Scientist: The target is a cysteine-rich CPCC domain-containing protein, with this sequence: MEKLTANAAIDLLSRHRLPGLDAAARFSHLLNWWGIDRDNLEFAALAPSLQQQILTQPEPPQEVQDPRYDALLLIALRAEYRGVTHLYLRRCLREAGLGDYTVSANIECLEACPCCGYLTLGARGEYEICDLCHWEDDGSEALDVPSGPNHKTLGQARKQFTRDMNHLPLDKWPRATEYPA

The starting design is a 66-residue minibinder: MSEEIVELKRKFWREFIELLKEAKKTGDFTPVFKFLSYLRYDAPPIDIDFLQNLLKIAKRVKRRSQ

What does the site look like?

Colleague: The structures and binding effects are all model predictions, so experiments might show otherwise. Binder helix 1 lies against target F27, S28, L31 and N32, and helix 2 reaches target E136 and P149 to H151. Helix 3 spans target N32, I129 and an acidic loop bearing D37 and D39.

Scientist: How does predicted affinity change with the binder mutations K9->R, R40->E and R60->E?

Colleague: Predicted affinity falls sharply. In the parent, the best design so far, K9 hydrogen-bonds to target S28 and N32, while R40 and R60 form salt bridges with target E136 and D37, respectively. The variant cannot be placed reliably. Glutamates facing those acids plausibly repel them, though K9->R may also contribute.

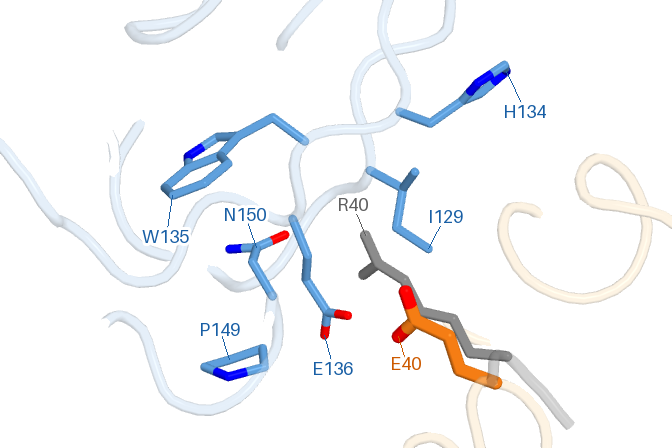
R40->E near target H134 and E136, with the old side chain gray, the new one orange and target residues blue. Each close-up shows one of several predicted models, with close polar atoms joined by dashes; the description keeps to bonds found in a majority of the models.

Scientist: What is the expected outcome of R14->T, Q52->W and R60->K?

Colleague: Probably much diminished binding. T14 trades a salt bridge with target E59 for a hydrogen bond. W52 rests on target E128 but gives up glutamine's hydrogen bond to the I129 backbone. K60 pairs with target D37 and D39, yet lacks arginine's bond to the G35 backbone. Those backbone bonds may matter, but no mutation is isolated.

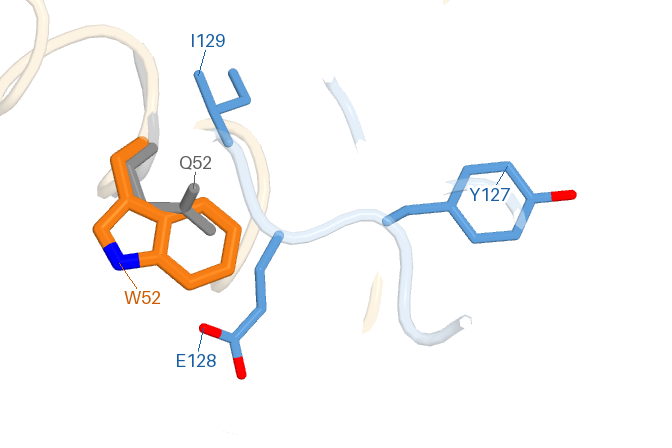
Q52->W beside target Y127, E128 and I129.

Scientist: Rank R10->A with W13->F against the parent. Which binds more strongly?

Colleague: The variant is predicted to be stronger, and becomes the parent. A10 still touches target F27, so that contact needs no long side chain. F13 stays on target L31, exchanging tryptophan's contact with W34 and bond to the P58 backbone for packing against E59 and P60. Smaller nonpolar side chains may fit this patch better.

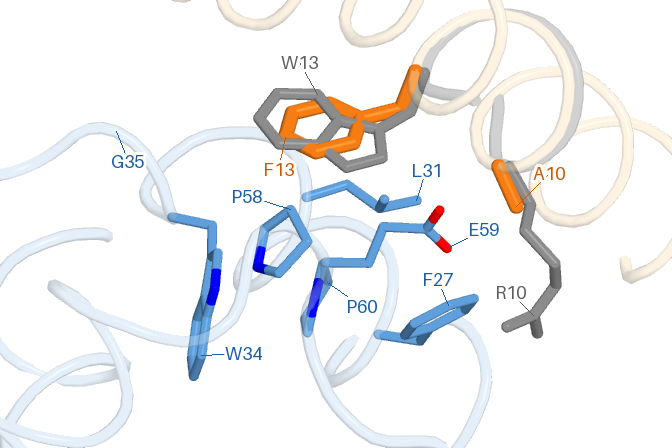
W13->F and R10->A near target F27, L31, E59 and P60.

Scientist: Are A10->R, R40->K and A43->V harmful or helpful to the complex?

Colleague: Very harmful, by prediction. R10 touches target F27 as alanine does, and binder position 43 has no steady contact either way. K40 keeps the salt bridge to target E136, while its hydrogen bond moves from the H134 backbone to N150. These contacts don't explain so large a loss.

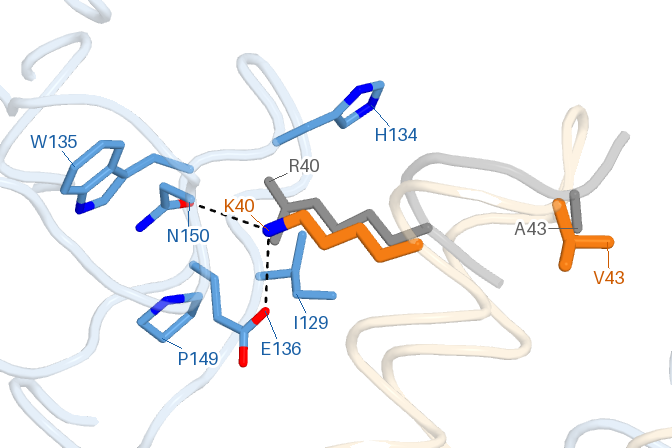
R40->K and A43->V, with target H134, E136 and N150.

Scientist: Should S2->T, Y41->H and K59->F keep, gain or lose binding?

Colleague: They are predicted to gain binding, and all carry forward. H41 lies against target N150 and H151 like tyrosine, keeping the backbone hydrogen bond to P149 but not to N150. F59 replaces lysine's bond to the target E126 backbone with aromatic packing on Y127. Binder position 2 has no steady contact before or after. The credit belongs to the set.

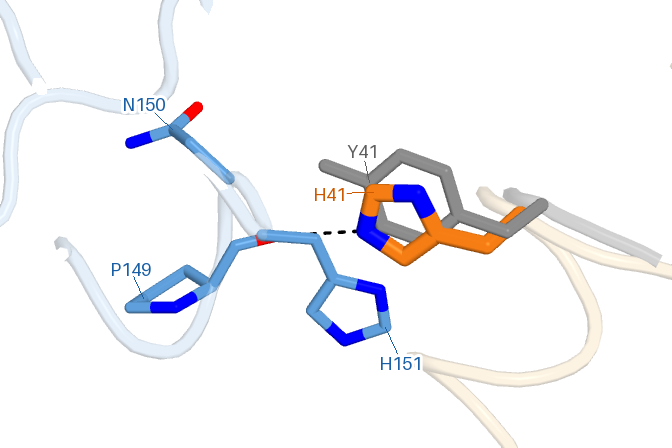
Y41->H beside target P149, N150 and H151.

Scientist: For tighter binding, is the variant with F13->H, H41->M and Q52->R worth synthesizing?

Colleague: Probably not; predicted binding looks unchanged, so the parent stays. H13 holds target L31 and E59 but loses P60. M41 keeps only the contact with target H151. R52 preserves the bond to the target I129 backbone and adds a salt bridge to D131. Gains and losses may cancel.

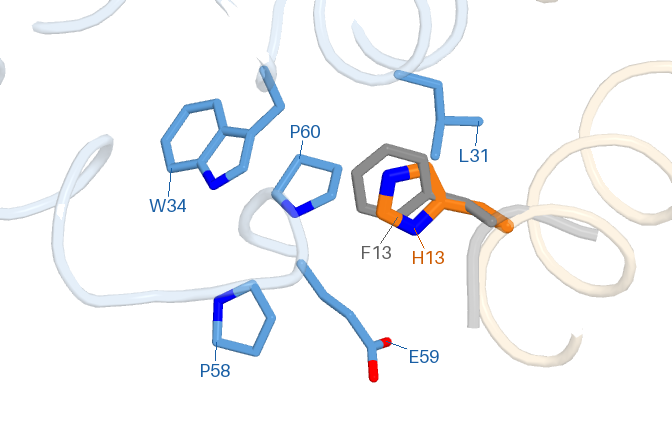
F13->H near target L31, E59 and P60.

Scientist: Describe the change in predicted affinity from D49->T, L51->V and F59->M.

Colleague: Predicted affinity rises, making this the parent. Binder D49 sits near the like charge of target D131, whereas neutral T49 packs against target N32. V51 and M59 only graze target I129 and Y127, which their predecessors pack against, and binder L55 now meets that tyrosine. Relief of repulsion is a plausible cause, though it isn't tested alone.

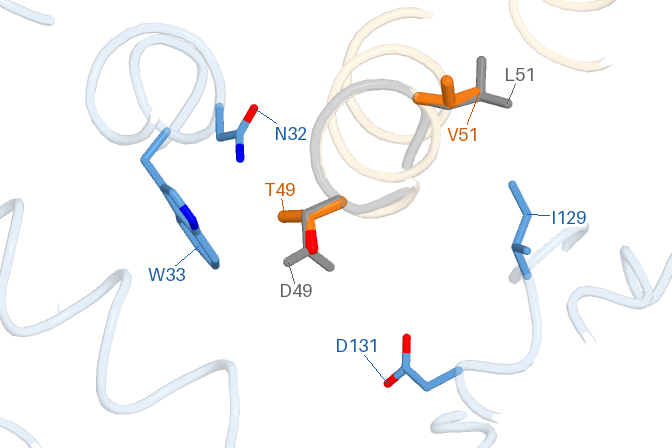
D49->T and L51->V near target N32, I129 and D131.

Scientist: What binding outcome is expected from K9->V and T49->Y?

Colleague: Probably greatly diminished binding. In the parent, K9 hydrogen-bonds to target S28 and N32 and lies along L31, while T49 also touches target N32. The variant has no dependable modelled position. Valine's side chain cannot make lysine's bonds, and tyrosine might crowd that same asparagine, so either could be responsible.

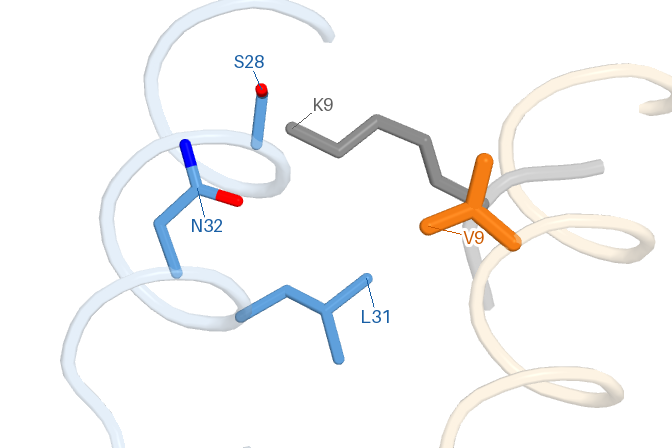
K9->V beside target S28, L31 and N32.

Scientist: Which binds more strongly, the parent or the variant with H41->Q and I57->N?

Colleague: The parent, by a wide predicted margin. Q41 retains target H151 but loses P149 and N150, and N57 gives up isoleucine's packing on target G35. Binder A10 also leaves target L31. Since M41 sheds the same contacts as Q41 in a neutral trial, suspicion leans toward losing the nonpolar side chain at 57.

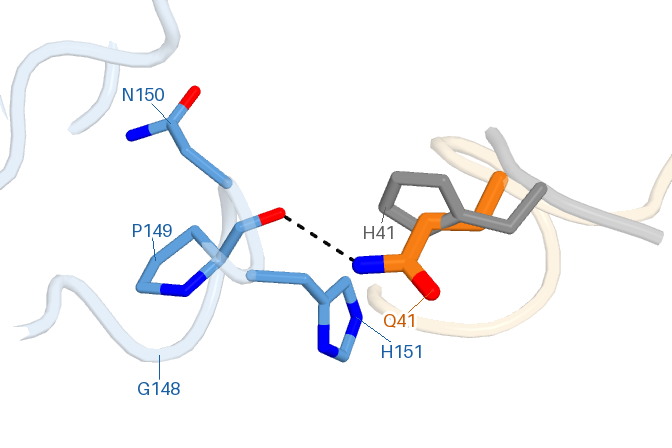
H41->Q beside target P149, N150 and H151.

Scientist: Do K9->R and H41->T help or harm the complex?

Colleague: They are predicted to harm it severely. No trustworthy pose emerges to show what becomes of K9's bonds to target S28 and N32, or H41's hold on target P149 to H151. Every trial replacing K9 ends this way, suggesting that lysine's shape matters as well as its charge, although other mutations always come with it.

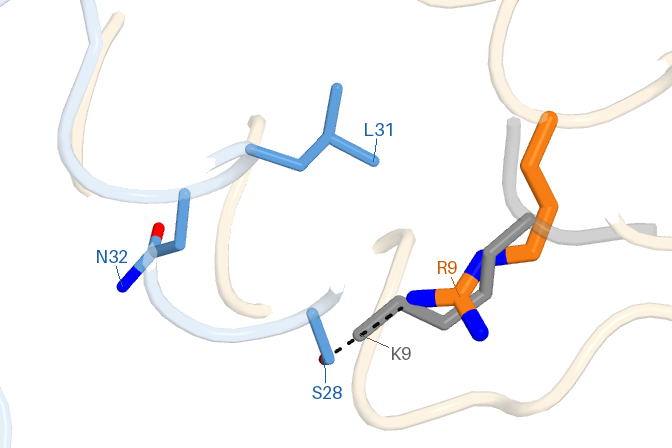
K9->R beside target S28, L31 and N32.

Scientist: Is the variant with S37->Q and Q52->N expected to keep, gain or lose binding?

Colleague: It is expected to keep it, and the parent stays. Q37 swaps serine's hydrogen bond to target H151 for packing on P149. N52 loses target E128, but its shorter amide still touches I129 and bonds to that residue's backbone, which may be enough.

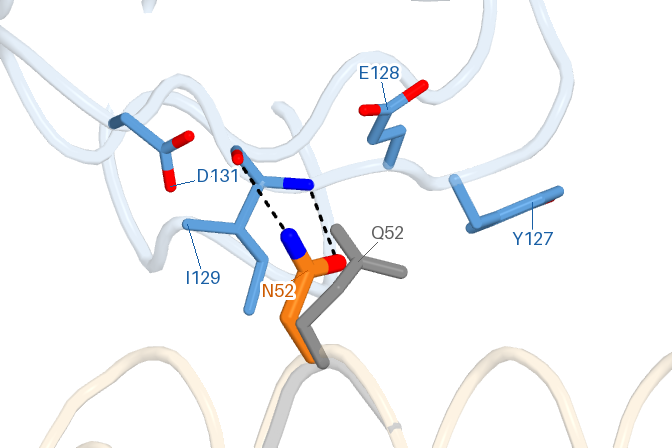
Q52->N near target Y127, E128 and I129.

Scientist: Would M1->E, R14->K and R40->K be worth making for tighter binding?

Colleague: Probably not, as modelled binding is about the same. E1 hydrogen-bonds to target S28, where methionine packs. K14 stays against target E59 and adds a salt bridge. K40 keeps arginine's links to target E136 and the H134 backbone, and also bonds to N150. That tolerance hints that the earlier loss with R40->K owes more to A10->R or A43->V.

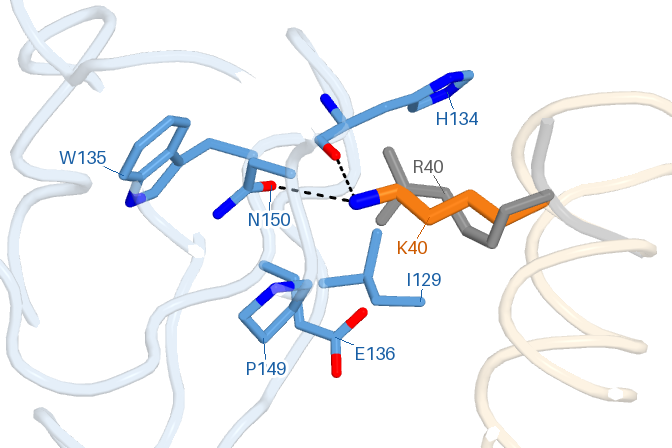
R40->K near target H134, E136 and N150.

Scientist: What happens to predicted affinity with R14->K, S37->Q and R40->K?

Colleague: It holds steady. K14 rests on target E59 as arginine does. Q37 keeps the hydrogen bond to target H151 and adds P149, while K40 again holds target H134 and E136 and gains N150. Binder Q52 loses its packing on target I129, and the added contacts bring no net benefit.

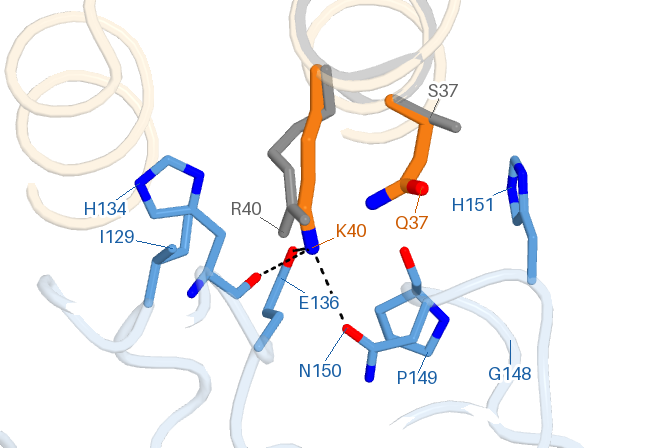
R40->K and S37->Q near target E136, P149 and H151.

Scientist: What outcome is expected when R14->K is paired with Q52->N?

Colleague: Probably unchanged binding. K14 stays on target E59, and N52 keeps the bond to the target I129 backbone while leaving E128. Binder K56 gains a salt bridge to that glutamate, but binder L55 loses target Y127, possibly an even trade.

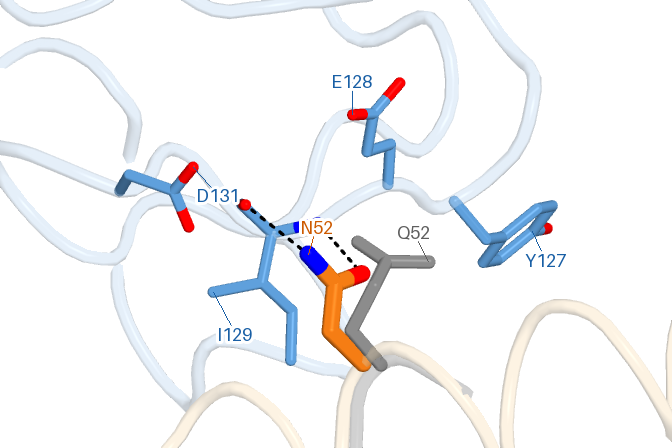
Q52->N with target E128, I129 and D131.

Scientist: How does the variant with S37->Q, R40->K and Q52->N rank against the parent?

Colleague: They look equivalent in the predictions, so the parent stays. Q37 hydrogen-bonds to target E136 instead of H151 and touches P149. K40 preserves the links to target H134 and E136, and N52 those to target I129. These conservative replacements seem to do the same jobs.

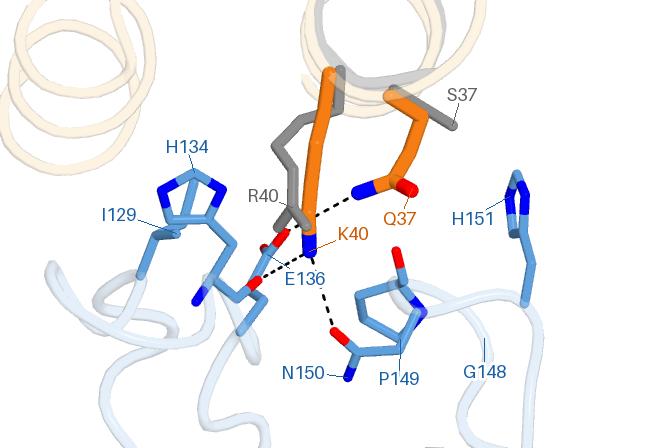
R40->K and S37->Q with target H134, E136 and P149.

Scientist: Which design is best overall?

Colleague: The one carrying S2->T, R10->A, W13->F, Y41->H, D49->T, L51->V and K59->M, the last by way of phenylalanine. It is predicted to bind far better than the start: MTEEIVELKAKFFREFIELLKEAKKTGDFTPVFKFLSYLRHDAPPIDITFVQNLLKIAMRVKRRSQ

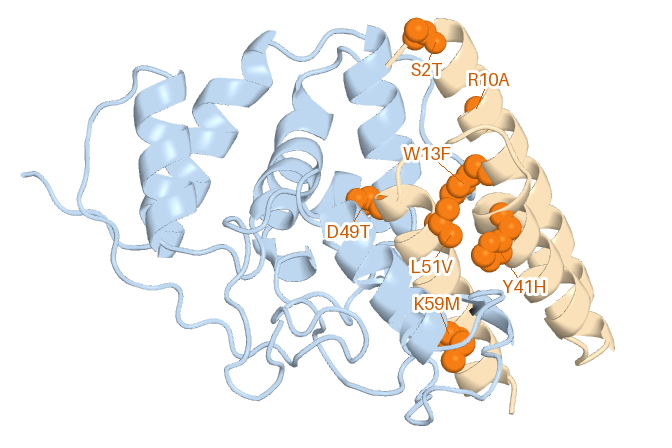
The final complex, with the target pale blue, the binder pale orange and side chains that differ from the start as orange spheres.

Scientist: What does this target want from a binder?

Colleague: The mutations come in groups, so individual preferences are inferred. On helix 1, the predictions favor lysine at 9 for target S28 and N32, with small A10 and aromatic F13 over target F27, L31 and P60. On helix 2, they favor a positive charge at 40 facing target E136, and histidine at 41 against target P149 to H151, though methionine appears tolerated.

On helix 3, they favor a small neutral residue at 49, a hydrogen-bond donor such as glutamine, asparagine or arginine at 52 for the target I129 backbone, nonpolar I57 on target G35, and R60 at target D37. Binder I48, F50, N53 and R64 also line the interface but are never varied.

The predictions argue against replacing K9, putting acids at 40, 49 or 60 near the target's own acids, placing bulky aromatics at 49 or 52, and making 57 polar. Arginine at 10, valine at 43 and lysine at 60 also deserve caution.